User: The target is the YjcQ protein, or possibly one domain of it, and the binder is a nanobody.

Target sequence: MAKDDYFKIVYVILKELYGCRKANQRIDLEAISPKRFNVEAGYLLSILEELLENGYVKGFIVKYSKTGKYVMNLEEIEITMNGIEYLQENSKMKQIYEMAKEIKDFIPGM

Starting nanobody: DVQLQASGGGSVQAGGSLRLSCVASQNVSSFDIVGWYRQVPGSQRERVALIWGSILVYAGSVEGRFTISRDNAKNSIYLQMNNLKPEDSAVYYCRAFEDDTYWGQGTQVTVSS

Predicted starting complex, target first:
């Protein structure tokens, strides 16, 4: 698994959520599905958990049961002000933006 | 092109259980999202439970009471509904998505107090 697809996925998630916040609409979960990114579902969940832990997104809860993790209210996911700042700032964002051009080539139909 | 057939609705007293089934005309493992929605007259459909990739996603209102599952050998999706409440009364719809959205016909669940 290439390291650079983590930040491409982060960028796409945050950009989609920022667009939703500007339009005052909920995200369609289809837009950020594991198959849309062509990744394992557990890997995508780990990215979402990290975004939640860093305060870049909010609105959902990850719970743990004997059979594994499940998610409450995922459709309520929103980008936070910290997430917007992260998306829009500095040289890291330039690198992610350039990688996102490759994400369009990487994710078929986008 | 994809056909979904939902069944298992009915009437039950509060505290009771029901199990909804949805049979697909093709392999259910191929869908990005499968799950259950419900609708009360005059309201929009609301998400109840989804299998999102392989991750289980629930509405907060059904946590601990409803369990979604999938049986790939039977091309079926299930919703086990325990400890039912009158506010769970609705028409329940199964949904599948890959590139397009497919809906099953509704099955009525009525919970009396």
């Amino acid at each position: 698994m290439a390291k650079d697809d983590y930040f491409k996925i982060v960028y796409v998630i945050l950009k989609e959520l920022y667009g939703c916040r500007k339009a005052n609409q909920r995200i369609d979960l289809e837009a950020i599905s594991p198959k849309r990114f062509n990744v394992e579902a557990g890997y995508l969940l780990s990215i979402l958990e990290e975004l939640l832990e860093n305060g870049y997104v909010k609105g959902f809860i990850v719970k743990y049961s004997k059979t594994g993790k499940y998610v409450m209210n995922l459709e309520e996911i929103e980008i936070t002000m910290n997430g917007i700042e992260y998306l829009q700032e500095n040289s890291k964002m330039k690198q992610i933006y350039e990688m996102a051009k490759e994400i369009k080539d990487f994710i078929p139909g986008m | 092109d994809v056909q979904l057939q939902a069944s298992g609705g009915g009437s039950v007293q509060a505290g009771g259980s029901l199990r909804l089934s949805c049979v697909a005309s093709q392999n259910v493992s191929s869908f990005d999202i499968v799950g259950w929605y419900r609708q009360v007259p005059g309201s929009q459909r609301e998400r109840v439970a989804l299998i999102w990739g392989s991750i289980l996603v629930y509405a907060g209102s059904v946590e601990g009471r409803f369990t979604i599952s999938r049986d790939n050998a039977k091309n079926s999706i299930y919703l086990q509904m325990n400890n039912l409440k009158p506010e769970d009364s609705a028409v329940y719809y199964c949904r599948a998505f890959e590139d397009d959205t497919y809906w099953g016909q509704g099955t009525q669940v009525t919970v009396s107090s």

Where does it sit?

Advisor: It covers a helical patch, including target Glu30, Lys35 and Leu44, and a neighbouring strand around target Val71. Numbering is sequential along each chain, without an antibody scheme. All structures and changes in binding here are computed, not measured.

User: What does Leu56→Gly do in the nanobody's CDR2?

Advisor: It is predicted to strengthen binding, and becomes the working design. Leucine and glycine make the same backbone hydrogen bond to target Val71, so contacts don't explain the gain. Glycine's flexibility may help the backbone settle against the strand.

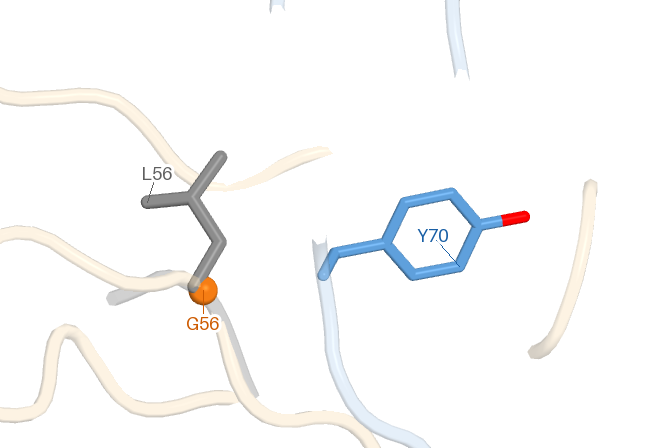
Leu56→Gly near target Tyr70, with the old side chain gray, the new one orange and target residues blue. In every panel, a dashed line is a polar contact in that particular model; the discussion ignores those that don't recur across predictions.

User: And Asp32→Tyr, in CDR1?

Advisor: This is expected to hurt greatly. In the working design, aspartate hydrogen-bonds to target Ser33 and the backbone of target Lys35, and rests against that lysine. Tyrosine still rests there but loses both bonds, probably being too bulky for this polar spot.

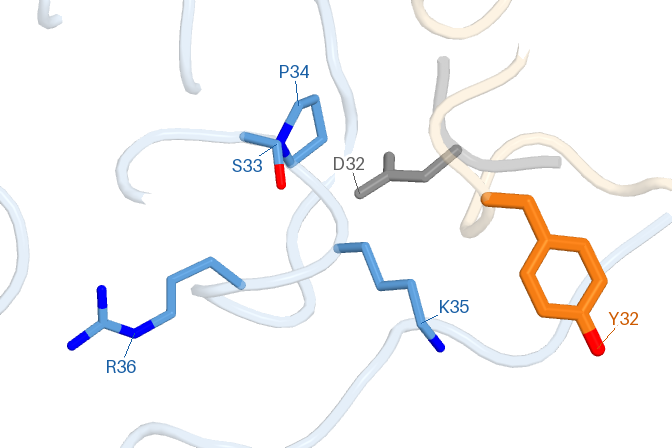
Asp32→Tyr beside target Ser33, Pro34 and Lys35.

User: What about Asp32→Glu?

Advisor: It is inferior by the score. Glutamate keeps the charge and the bond to target Ser33, but both it and binder Ser30 lose their bonds to target Lys35. The longer side chain may shift the loop.

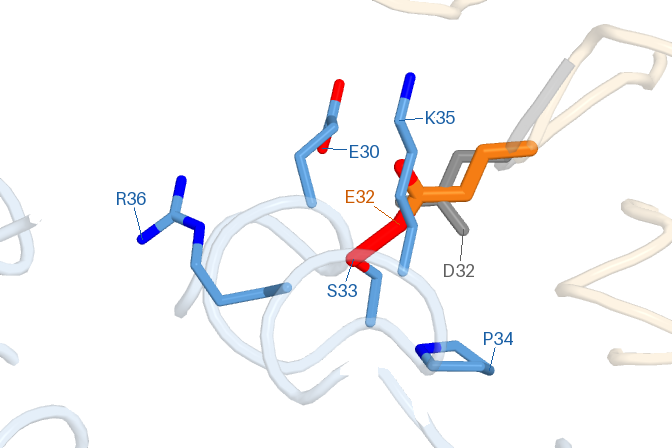
Asp32→Glu beside target Glu30, Ser33 and Lys35.

User: And Asp32→Asn?

Advisor: The replacement is predicted to weaken binding. Asparagine matches aspartate's size, bonds to target Ser33 and touches target Lys35, but misses the bond to that lysine's backbone, which may be the cost.

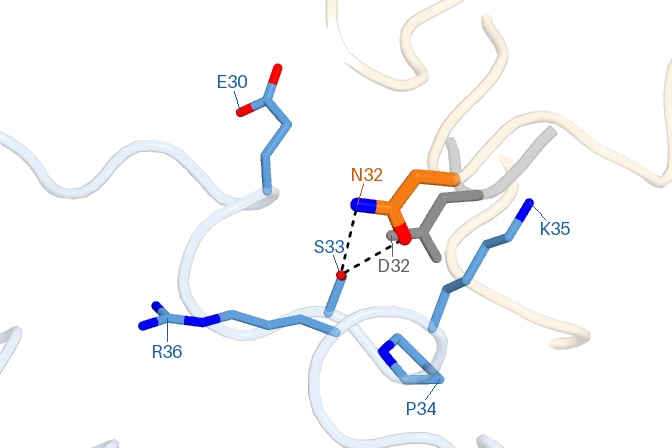
Asp32→Asn beside target Glu30, Ser33 and Lys35.

User: How does Tyr58→Phe fare in CDR2?

Advisor: It is predicted to be damaging. Both rings lie against target Tyr70 and Met72, with backbone hydrogen bonds to target Val71 and Asn73. Only the hydroxyl is gone, and the contacts don't show why it matters.

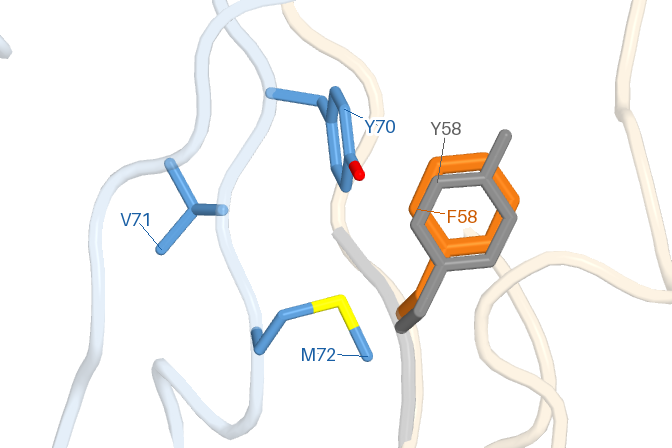
Tyr58→Phe by target Tyr70, Val71 and Met72.

User: What about Asp32→Gly, Ser54→Gly and Tyr58→Leu together?

Advisor: They are far inferior by the score, and the nanobody cannot be placed reliably. The replacements remove aspartate's hydrogen-bonding group, a CDR2 serine grazing target Glu40 and Ala41, and the ring against the target strand. None can be blamed individually.

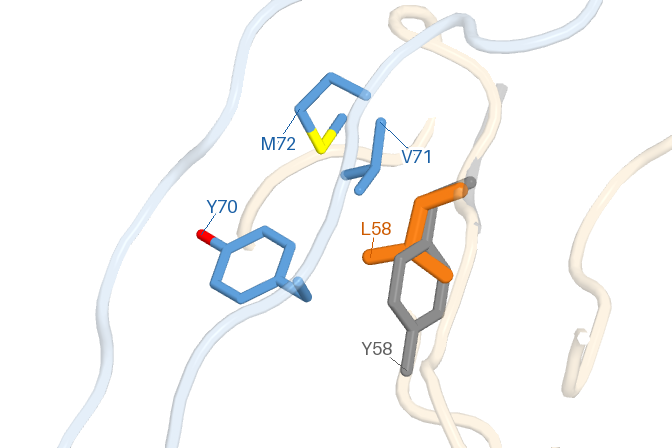
Tyr58→Leu by target Tyr70, Val71 and Met72.

User: And Asp32→Thr, Leu50→Lys in CDR2 and Glu98→Tyr in CDR3?

Advisor: Expect these to hurt badly. Lys50 gains contact with target Leu29 and a salt bridge to target Glu30, while binder Arg95 switches from that glutamate to target Asp28. Thr32 and Tyr98 make no lasting contact, so Asp32's hydrogen bonds and Glu98's salt bridge to target Lys35 disappear. Binder Ile33 also loses its packing. The losses apparently outweigh the gains.

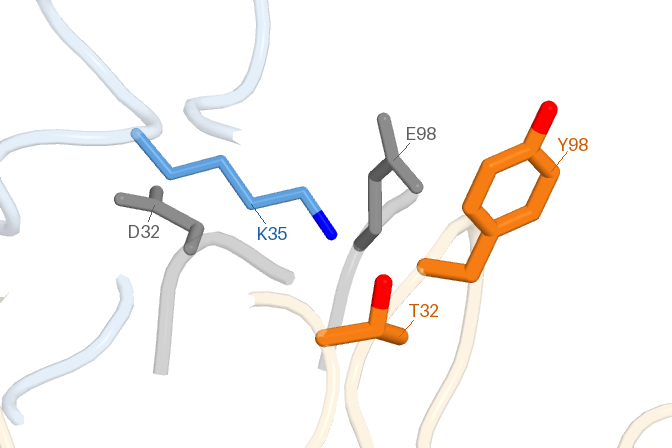
Asp32→Thr and Glu98→Tyr near target Lys35, with the old binder laid onto the new pose.

User: What of Ser30→Asp in CDR1, with Leu50→Phe and Ala59→Asn in CDR2?

Advisor: The set is predicted to be tolerated, with little change, so the working design stays. Position 30 loses its backbone bond to target Lys35, Phe50 meets target Leu29 more fully than leucine does, and Asn59 stays peripheral. Small effects may cancel.

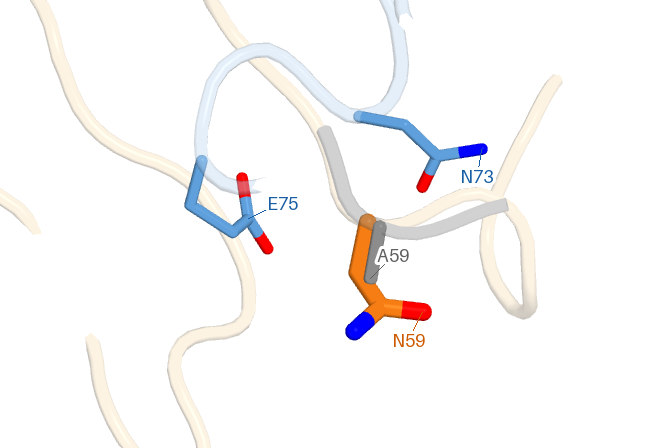
Ala59→Asn near target Asn73 and Glu75.

User: And Ile33→Asn in CDR1, Val57→Ile in CDR2 and Phe97→Asp in CDR3?

Advisor: Together they are predicted to be advantageous, and all are carried forward. The larger Ile57 adds target Val71 to valine's contact with target Leu74. Asn33 keeps contact with target Glu30 but loses target Leu29, and binder Trp52 loses target Leu48. Asp97 puts a negative charge near target Glu30, where phenylalanine used to rest. Extra hydrophobic packing at 57 could explain the gain, but it isn't tested alone.

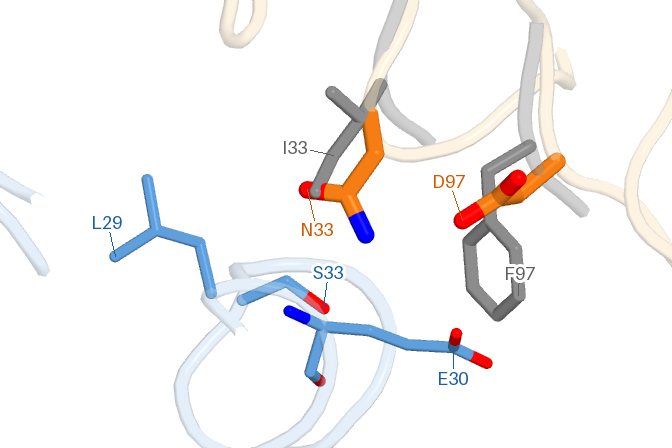
Ile33→Asn and Phe97→Asp near target Leu29, Glu30 and Ser33.

User: What happens with Ser30→Pro, Asp32→Tyr and Gly56→Ser?

Advisor: Binding is predicted to weaken. Pro30 loses serine's light touch on target Lys35, while Tyr32 only brushes that lysine and drops the bond to target Ser33. Ser56 keeps the backbone bond to target Val71. This fits tyrosine's earlier result, though the causes can't be separated.

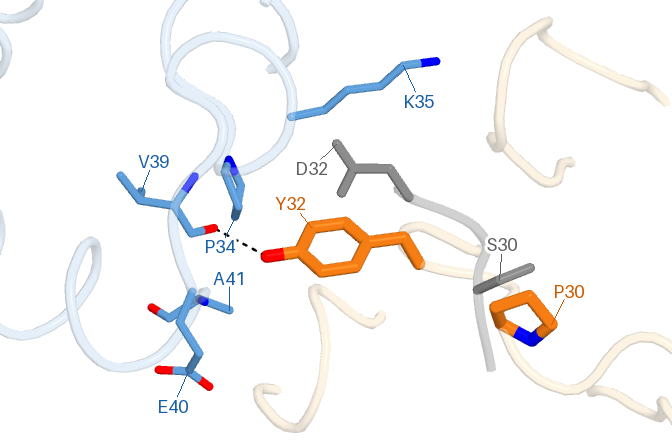
Asp32→Tyr and Ser30→Pro near target Pro34, Lys35 and Glu40, with the old binder laid onto the new pose.

User: And Leu50→Asn, Trp52→Tyr and Ile57→Met, all in CDR2?

Advisor: This design is much inferior by the score. Tryptophan spans target Ser33, Pro34, Leu44 and Leu74. Tyrosine keeps only the proline, adding a hydrogen bond to target Lys35's backbone. Met57 merely grazes isoleucine's partners, and Asn50 leaves target Leu29. Lost hydrophobic packing is the likely cause.

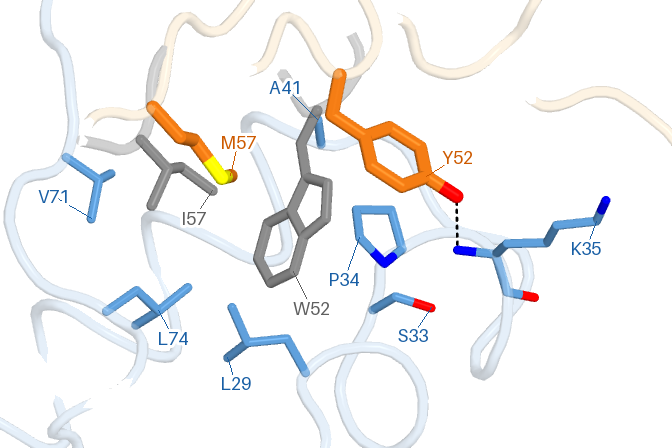
Trp52→Tyr and Ile57→Met among target Pro34, Lys35, Val71 and Leu74.

User: What about Trp52→Leu alone?

Advisor: It is predicted to be severely damaging, leaving no trustworthy placement. Leucine is hydrophobic too, but probably too small to reach from target Pro34 to Leu44 and Leu74. This suggests that the broad tryptophan ring anchors the interface.

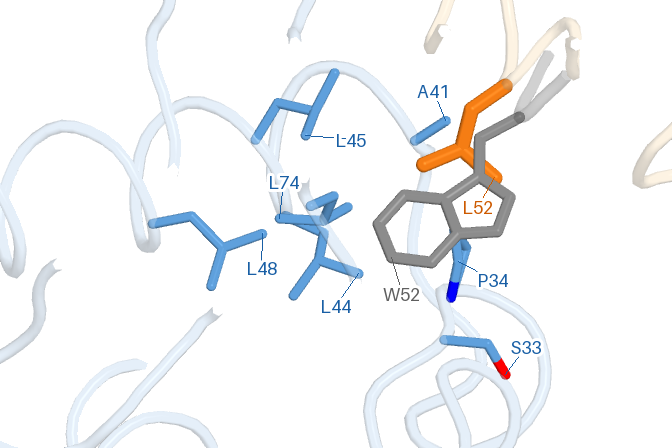
Trp52→Leu among target Pro34, Leu44, Leu48 and Leu74.

User: And Asp32→Ser?

Advisor: It is superior by the score, and joins the working design. Serine gives up aspartate's contacts with target Ser33 and Lys35 and sits against target Glu30. Binder Asp97 no longer crowds that glutamate, though binder Arg47 loses contact with target Glu75. A small neutral residue may ease repulsion now that Asp97 is present.

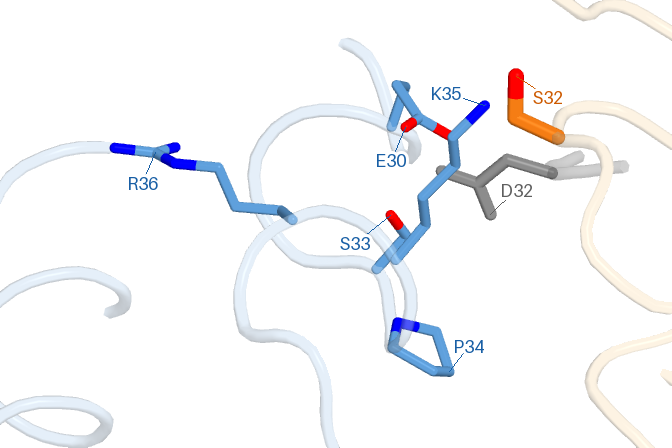
Asp32→Ser beside target Glu30, Ser33 and Lys35.

User: What does Ala59→Arg do?

Advisor: It is about level by the score and isn't kept. Like alanine, arginine only skims target Met72, Asn73 and Glu75, forming no salt bridge. The side chain probably faces mostly solvent.

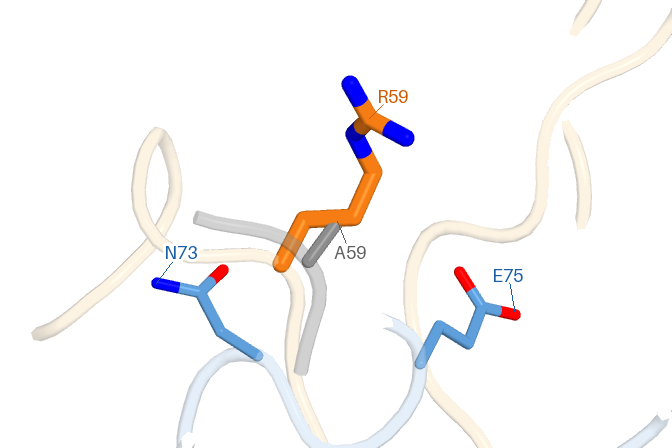
Ala59→Arg near target Asn73 and Glu75.

User: And Gly56→Ser alone?

Advisor: It is expected to hurt substantially. The backbone bond to target Val71 survives, and the binder even gains contacts with target Glu75 and Lys35, but its Asp97 again approaches target Glu30. Since glycine also outranks leucine, a side chain here may hinder the fit, though the local contacts don't show how.

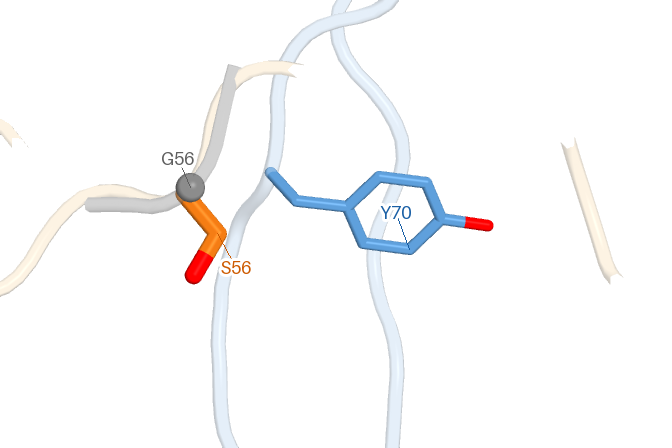
Gly56→Ser near target Tyr70.

User: What about Ser32→Asp, Gly56→Pro and Ile57→Val?

Advisor: They are predicted to weaken binding sharply. Pro56 keeps the backbone bond and adds contact with target Tyr70, and Val57 keeps isoleucine's partners. Asp32 leaves target Glu30 and just grazes target Lys35. Binder Arg95 gains a salt bridge to target Glu30, but binder Asp97 moves close to it too. Proline's rigidity or the added charge could be responsible.

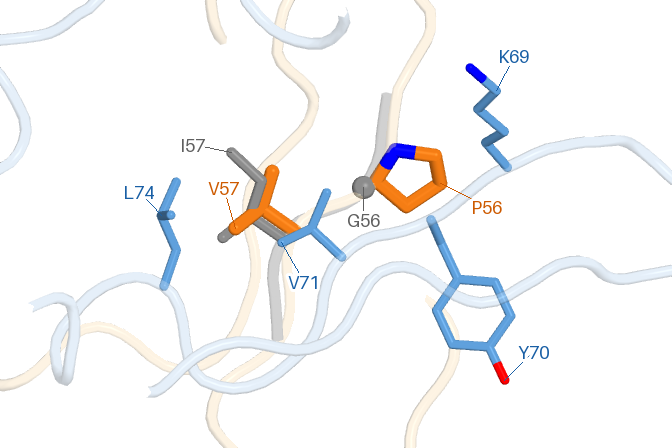
Gly56→Pro and Ile57→Val by target Tyr70, Val71 and Leu74.

User: Which design comes out best overall?

Advisor: The one carrying Asp32→Ser, Ile33→Asn, Leu56→Gly, Val57→Ile and Phe97→Asp. It is far superior to the start by the score, with a confidently predicted interface.

Its sequence: DVQLQASGGGSVQAGGSLRLSCVASQNVSSFSNVGWYRQVPGSQRERVALIWGSIGIYAGSVEGRFTISRDNAKNSIYLQMNNLKPEDSAVYYCRADEDDTYWGQGTQVTVSS

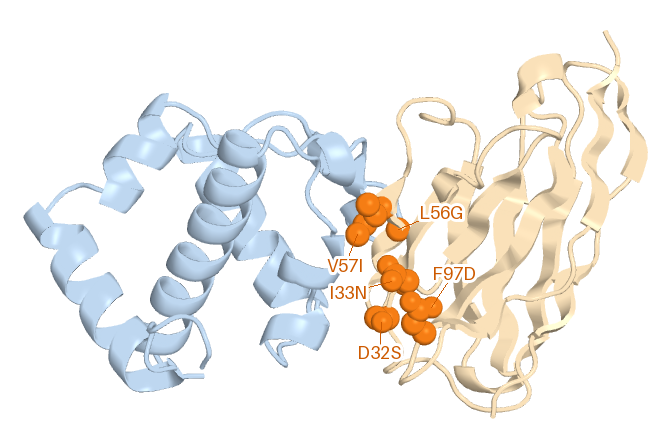
The whole final complex, with the target pale blue, the binder pale orange and side chains that differ from the start as orange spheres.

User: What does this target want from a binder?

Advisor: The predictions favor an interface carried by CDR2. Binder Trp52 supplies a large ring against target Pro34, Leu44 and Leu74, flanked by hydrophobic Ile55 on target Ala41 and Leu45, and Ile57 on target Val71 and Leu74. Binder Gly56 and Tyr58 pair with the target strand through their backbones, and each outranks the alternatives tried. In the framework, Gly60 bonds to target Asn73, while Arg47 and Glu63 form salt bridges with target Glu75 and Lys63, though none of these is varied.

At binder position 32 the predictions favor a small polar residue, with serine best alongside Asn33 and Asp97, while position 59 appears permissive. They argue against shrinking Trp52, adding a side chain at 56, removing Tyr58's hydroxyl, putting bulk at 32 and, more tentatively, crowding target Glu30 with negative charge.